# Fitting a nanobody to the strands of YabP

Exposed β-strands pose a mixed chemical problem for a binder. Their free backbone groups need well-aligned hydrogen-bond partners, while their hydrophobic side chains must be covered without burying nearby charges unpaired. The site considered here, on the bacterial sporulation protein YabP, was largely such a surface.

Target sequence: MEEKVRVKRPHRLNMEDRKRIDFTGITDVVSFDPVKVVLESDYGHITIKGEGLHVNRLSVEKGELDLDGRVDSVCYSEAGMKNKQDSFMSRLLR

Starting nanobody: QVQLVESGGGLVQVGGSLRLSCVVSGSVSSRPILGWYRQAPGKRREMVADILDTGGTSYAGSVKGRFTISRDNAKKTSYLQMNNVKPEDTGVYYCRLVNERNYWGQGTQVTVSS

Computed backbone of the complex, before any changes:
Amino acid sequence: MEEKVRVKRPHRLNMEDRKRIDFTGITDVVSFDPVKVVLESDYGHITIKGEGLHVNRLSVEKGELDLDGRVDSVCYSEAGMKNKQDSFMSRLLR
Amino acid sequence: QVQLVESGGGLVQVGGSLRLSCVVSGSVSSRPILGWYRQAPGKRREMVADILDTGGTSYAGSVKGRFTISRDNAKKTSYLQMNNVKPEDTGVYYCRLVNERNYWGQGTQVTVSS
């Protein structure tokens, strides 16, 4: 049996003038529309709210994403940490 | 070399329907976002709809409930189903592909007549 130790992918956010955010460490794009973008990272879901939001660049291999538009908020949450495969971690305490 | 070719544009009556297609050719990295934008004369190009490789979709508020984006990954094609069209939907519709770069088609004209 050979199970890899999962190392959290480093995550960075760089925002310029509330008009652009460059992300690293993005593992998936959950949903997006011009007023709300939801991303996944190893540090939780990231919800970006604003106006005119759109993705300018996406590299799934590198986990990089550039978002343009007026940014009103950026919020992290743990609510999207369900790894549906197997919610077993939380239930497995036994 | 990535190329995007739109088709399906034309004249449509207010309240009618039209379906646009965009065929992607060339080498494309996996998991691109496909989308549709539009531009009316004298206005900036605006987002209409985007779709993820996983099927998740996003729409501009002005088209929600009327337009539907879909994709067929085997055919490397995205579709924009436009229902209940309005005069303000008139413009040139561009297909977009986003990965490490942004790729655009040459556009297809949609004209909504009353």

All structures and effects on binding described here were computed rather than measured. In the starting model, the nanobody's CDR1 and CDR2 loops gathered around target Phe32, while CDR3 ran along the target strand from Val55 to Ser59. Each candidate made one swap in the running best.

## 1. Isoleucine 33 to leucine

Ile33, in the binder's CDR1, rested against target Phe32, Val55 and Leu58. With leucine there, the complex was predicted to form more readily, and this became the running best.

Leu33 kept only the contact with target Val55, so the contacts did not explain the gain. Moving the side chain's branch away from the backbone may have eased the fit.

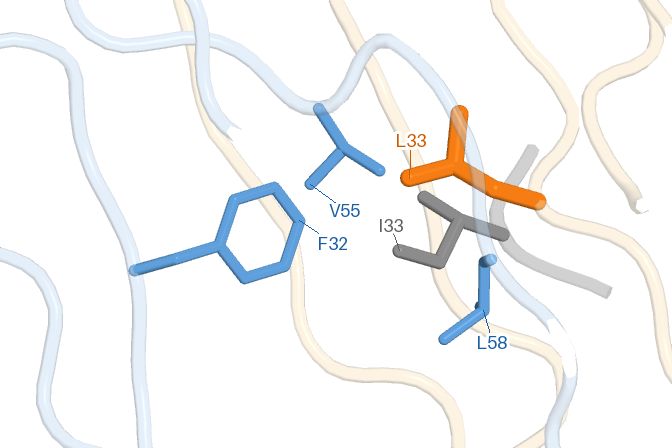
Isoleucine 33 to leucine, with the old side chain in gray, the new one in orange, and target Phe32, Val55 and Leu58 in blue. Dashes in these pictures mark polar contacts in a single prediction; the description keeps to bonds found in a majority of the models.

## 2. Arginine 96 to tyrosine

Binder Arg96, in CDR3, hydrogen-bonded to target Asn56 and to the backbone of target Val55. Tyrosine was expected to leave the nanobody far less able to bind, so arginine stayed.

The variant could not be placed reliably on the target. A rigid phenol probably could not reproduce the reach and hydrogen bonding of arginine.

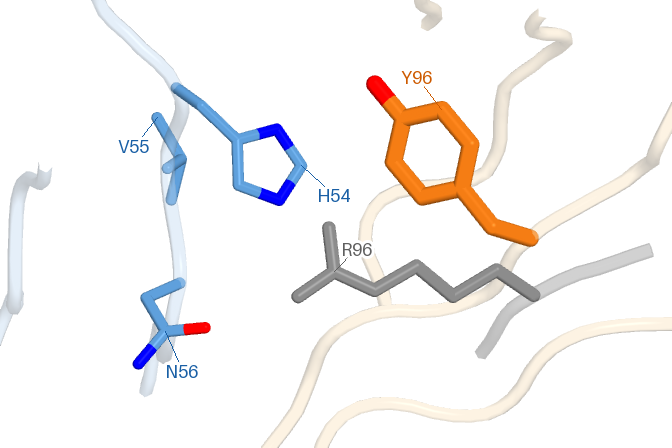
Arginine 96 to tyrosine, beside target His54, Val55 and Asn56.

## 3. Glutamate 100 to tryptophan

The side chain of binder Glu100, also in CDR3, hydrogen-bonded to target Ser59. Against the tryptophan variant, the running best held a large advantage in predicted binding and was kept.

No dependable binding arrangement emerged. A bulky indole may have been a poor substitute for a carboxylate on this polar stretch.

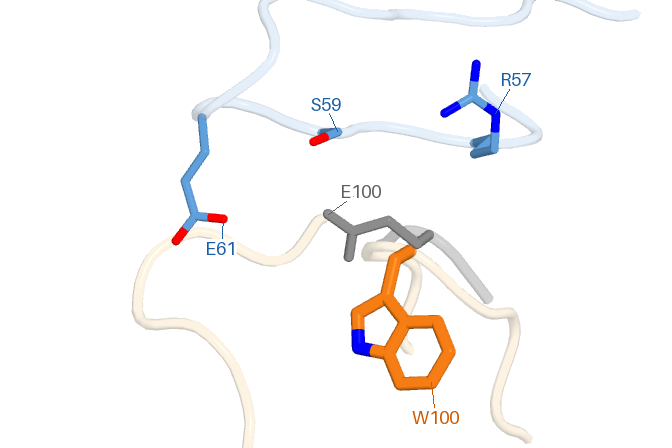
Glutamate 100 to tryptophan, overlaid on the earlier design's pose, with target Arg57, Ser59 and Glu61.

## 4. Serine 58 to threonine

Binder Ser58, in CDR2, sat against target Phe32 and Asp33. With threonine, the modelled grip loosened, and the swap was dropped.

The structure was too uncertain to assign new contacts. Threonine keeps the hydroxyl and adds only a methyl group, which suggested there was little spare room.

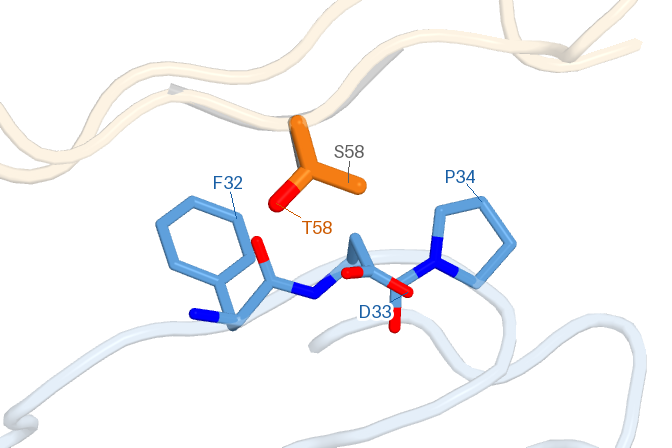
Serine 58 to threonine, overlaid on the earlier design's pose, with target Phe32, Asp33 and Pro34.

## 5. Serine 58 to isoleucine

The same binder serine, still beside target Phe32 and Asp33, next became isoleucine. The complex was predicted to form far less readily, and serine remained.

Again the binder's position was unresolved. Isoleucine is larger than threonine and lacks its hydroxyl, so extra bulk or lost polarity could have deepened the penalty.

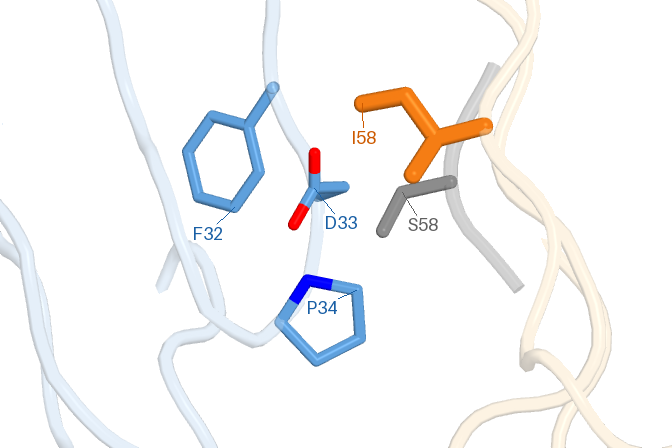
Serine 58 to isoleucine, near target Phe32, Asp33 and Pro34.

## 6. Asparagine 99 to arginine

Binder Asn99, in CDR3, made a backbone-to-backbone hydrogen bond with target Leu58. Arginine was computed to leave the nanobody much less able to bind and was not carried forward.

The model gave no trustworthy placement. Arginine could in principle make the same backbone bond, so its length or positive charge was the likelier problem.

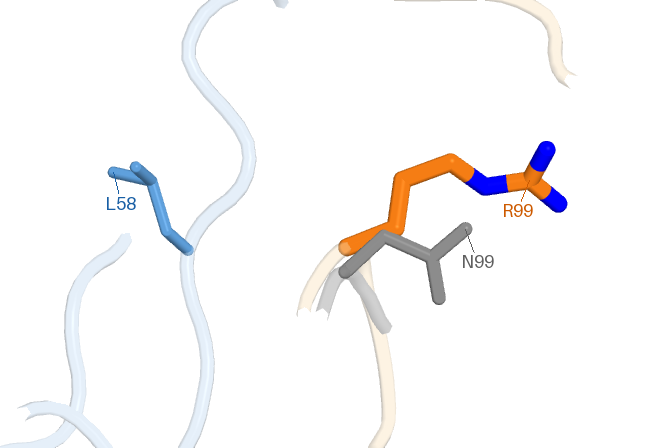
Asparagine 99 to arginine, with target Leu58.

## 7. Asparagine 99 to aspartate

This swap gave binder Asn99, the backbone partner of target Leu58, a negative charge with little change in shape. Predicted binding was roughly a tie, and the running best kept asparagine.

Asp99 preserved the backbone bond. Binder Glu100 gained a salt bridge to target Lys62, while binder Arg96 and Val98 lost their contacts with target Asn56. These changes may have cancelled out.

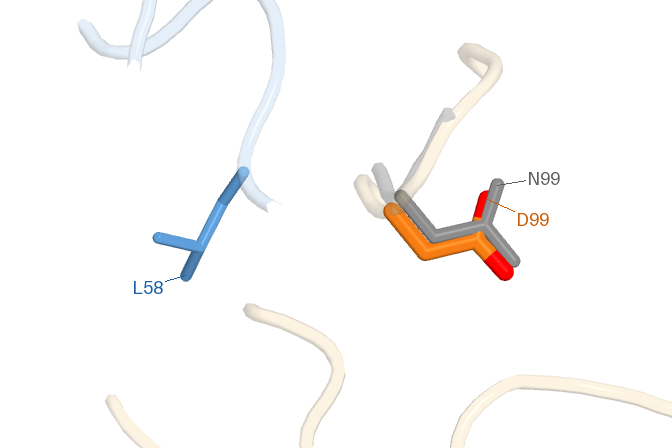
Asparagine 99 to aspartate, with target Leu58.

## 8. Glycine 56 to glutamine

Binder Gly56, in CDR2, only grazed target Phe32. With glutamine, the predicted grip tightened, making this candidate the running best.

Gln56 lay against target Phe32 and hydrogen-bonded to the backbone of target Val29 and Val30. Elsewhere, binder Tyr37 gained a hydrogen bond to target His54, and binder Glu100 a salt bridge to target Lys62. Filling the space beside the aromatic ring plausibly contributed to the gain.

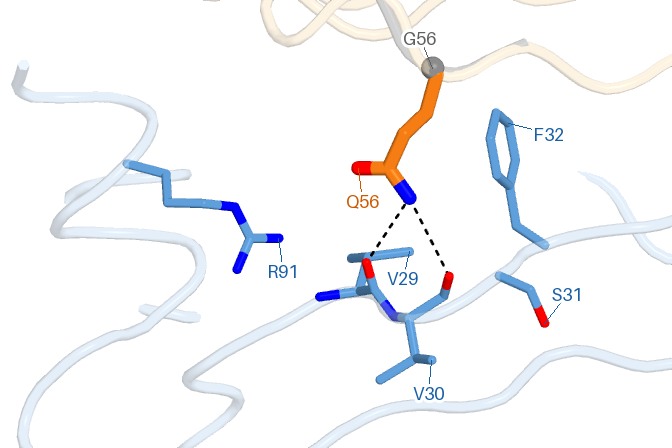
Glycine 56 to glutamine, with the old binder overlaid on the new pose, near target Val29, Val30 and Phe32.

## 9. Leucine 52 to isoleucine

Binder Leu52, in CDR2, nestled among target Val29, Phe32 and Phe88. With isoleucine, the complex was expected to form much less readily, so leucine was retained.

Of those target residues, Ile52 reached only Phe32. The isomers are similarly hydrophobic, so shape probably mattered: leucine branches farther from the backbone and could apparently span the patch.

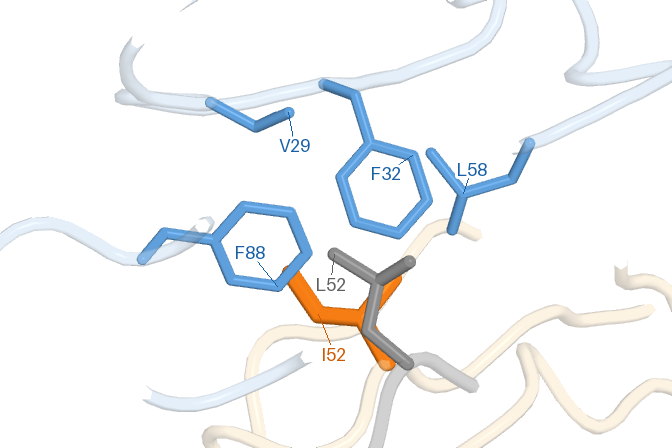
Leucine 52 to isoleucine, among target Val29, Phe32, Leu58 and Phe88.

## 10. Valine 98 to asparagine

Binder Val98, in CDR3, leaned on target Asn56 and Arg57. Asparagine was predicted to leave the nanobody far less able to bind, and valine stayed.

Asn98 hydrogen-bonded to the backbone of target Asn56 and Leu58, and some new packing appeared elsewhere. However, binder Asn99 lost its backbone bond to target Leu58, binder Arg96 its bond to target Asn56, and binder Arg31 its contact with target Val60. The new amide may have competed with the backbone pairing that aligned the loop.

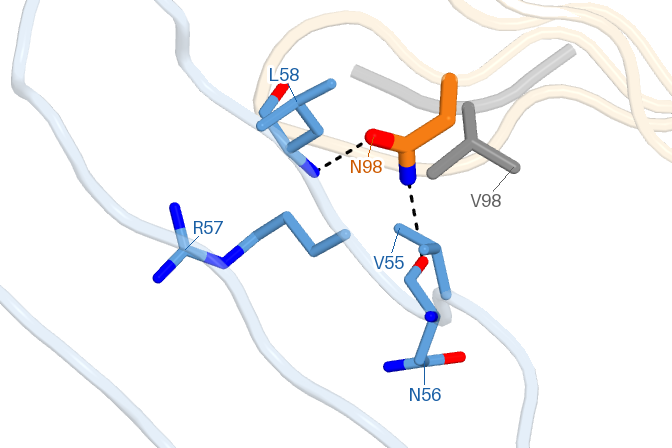
Valine 98 to asparagine, alongside target Val55, Asn56, Arg57 and Leu58.

## 11. Glutamine 56 to valine

Binder Gln56 touched target Phe32 and bonded to the backbone of target Val29 and Val30. Compared with the running best, the valine variant had the advantage in computed binding and replaced it.

Val56 stayed against target Phe32, and binder Leu33 now reached that ring too. The glutamine's hydrogen bonds disappeared, as did those from binder Tyr37 to target His54 and from binder Arg96 to target Asn56. Since glutamine and valine both covered the ring, that packing seemed more valuable than the polar contacts.

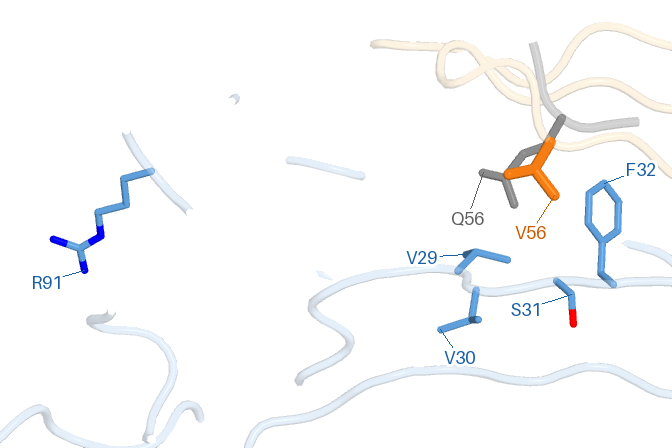
Glutamine 56 to valine, near target Val29, Val30, Ser31 and Phe32.

## 12. Asparagine 102 to leucine

Binder Asn102, in CDR3, hydrogen-bonded to both the backbone and side chain of target Asn56. With leucine, the modelled grip loosened, and the swap was discarded.

Leu102 hardly reached target Asn56, and binder Glu100 lost its salt bridge to target Lys62. Leucine is similar in size, so the missing amide was the likely cause.

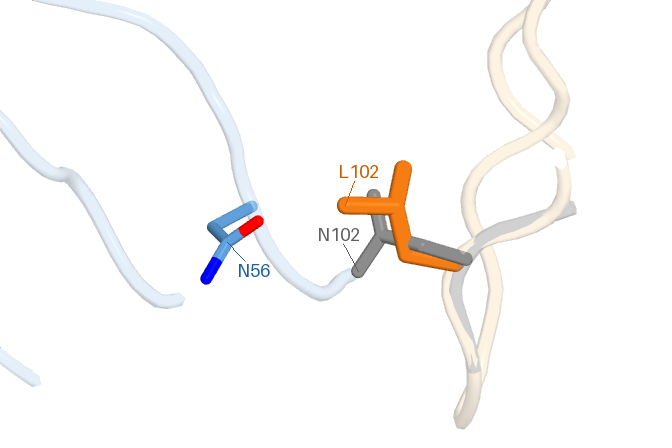
Asparagine 102 to leucine, beside target Asn56.

## 13. Glutamate 100 to tryptophan

By now, binder Glu100 formed salt bridges with target Arg57 and Lys62 and a hydrogen bond with target Ser59, while lying near the like charge of target Glu64. With tryptophan in this setting, the complex was predicted to form far less readily, and glutamate was kept.

As before, no reliable complex emerged. Any relief of repulsion was probably outweighed by lost polar contacts or added bulk.

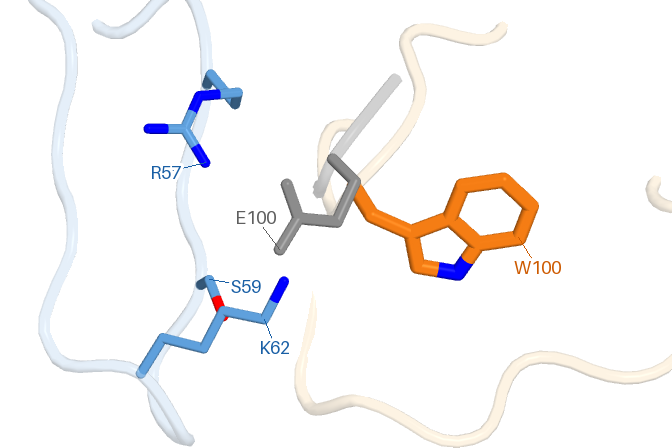
Glutamate 100 to tryptophan, overlaid on the earlier design's pose, with target Arg57, Ser59 and Lys62.

## 14. Arginine 96 to tyrosine

Binder Arg96 now bonded only to the backbone of target Val55. Tyrosine was again expected to leave the nanobody much less able to bind, so the running best stood.

Tyr96 settled against target His54, as did binder Tyr37, which also hydrogen-bonded to it. Binder Pro32 met target Leu58, while binder Arg31 left target Val60. The new contacts apparently could not replace arginine's hold on the backbone.

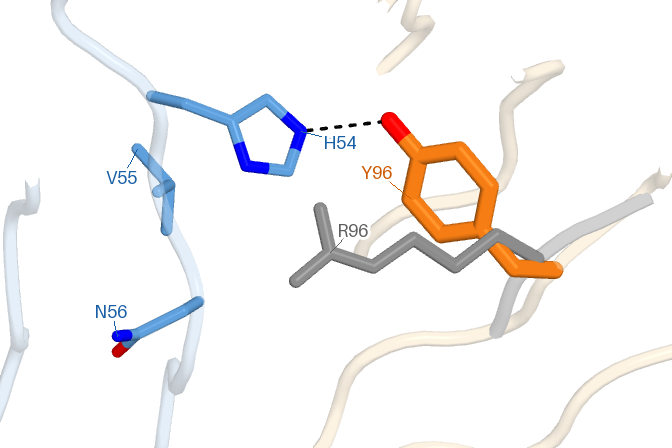
Arginine 96 to tyrosine, with target His54, Val55 and Asn56.

## 15. Threonine 57 to serine

Binder Thr57, in CDR2, made only glancing contact with target Phe32. Serine gave an approximate tie in predicted binding, and threonine was retained.

Ser57 was equally peripheral, suggesting that the removed methyl group had done little at the interface.

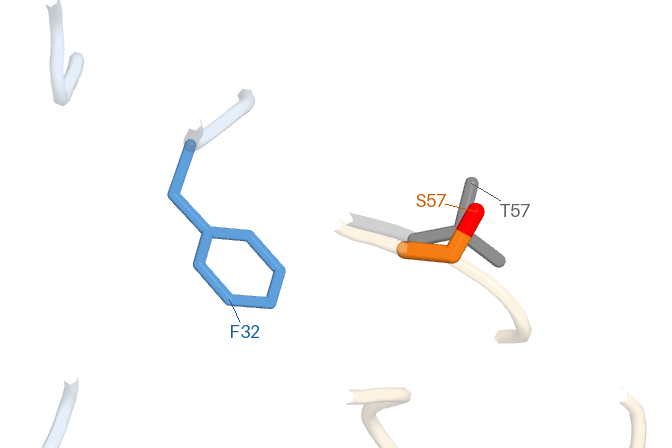
Threonine 57 to serine, near target Phe32.

## 16. Serine 58 to methionine

At this stage, binder Ser58 rested on target Phe32 alone. With methionine, the computed grip loosened sharply, and serine stayed.

Met58 touched target Phe32, Asp33 and Pro34, but binder Val98 lost its packing against target Asn56, and binder Asn102 its bond to that side chain. A larger residue may have shifted the nanobody at the expense of CDR3, consistent with the threonine and isoleucine results.

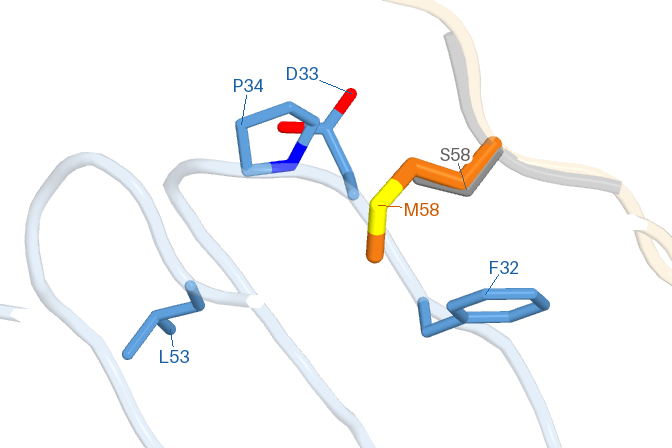
Serine 58 to methionine, with target Phe32, Asp33, Pro34 and Leu53.

## The resulting design and what YabP wants

The overall best was candidate 11: QVQLVESGGGLVQVGGSLRLSCVVSGSVSSRPLLGWYRQAPGKRREMVADILDTGVTSYAGSVKGRFTISRDNAKKTSYLQMNNVKPEDTGVYYCRLVNERNYWGQGTQVTVSS

It carried isoleucine 33 to leucine and glycine 56 to valine, the latter by way of glutamine. Its predicted binding was far better than that of the starting nanobody, although confidence in the modelled interface was only moderate.

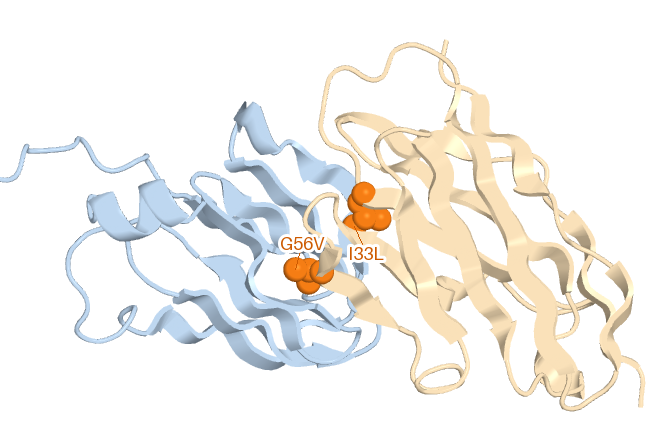
The whole final complex, with the target in pale blue, the binder in pale orange, and the changed side chains, Leu33 and Val56, as orange spheres.

Around target Phe32, the predictions favored a closely fitted hydrophobic cluster of binder Leu33, Leu52 and Val56, with leucine preferred over isoleucine at both 33 and 52. They favored a small serine at binder position 58, where every larger residue tried fared worse, while position 57 accepted threonine or serine.

Along the target strand from Val55 to Ser59, they favored preserving CDR3: Arg96 to reach the backbone, a nonpolar Val98, a short asparagine or aspartate at 99, an acidic Glu100 facing the target's basic residues, and the amide of Asn102. They argued against aromatics at binder positions 96 and 100, asparagine at 98, arginine at 99 and leucine at 102. More broadly, they favored covering target Phe32 in ways that left CDR3's hydrogen bonds to the target backbone intact.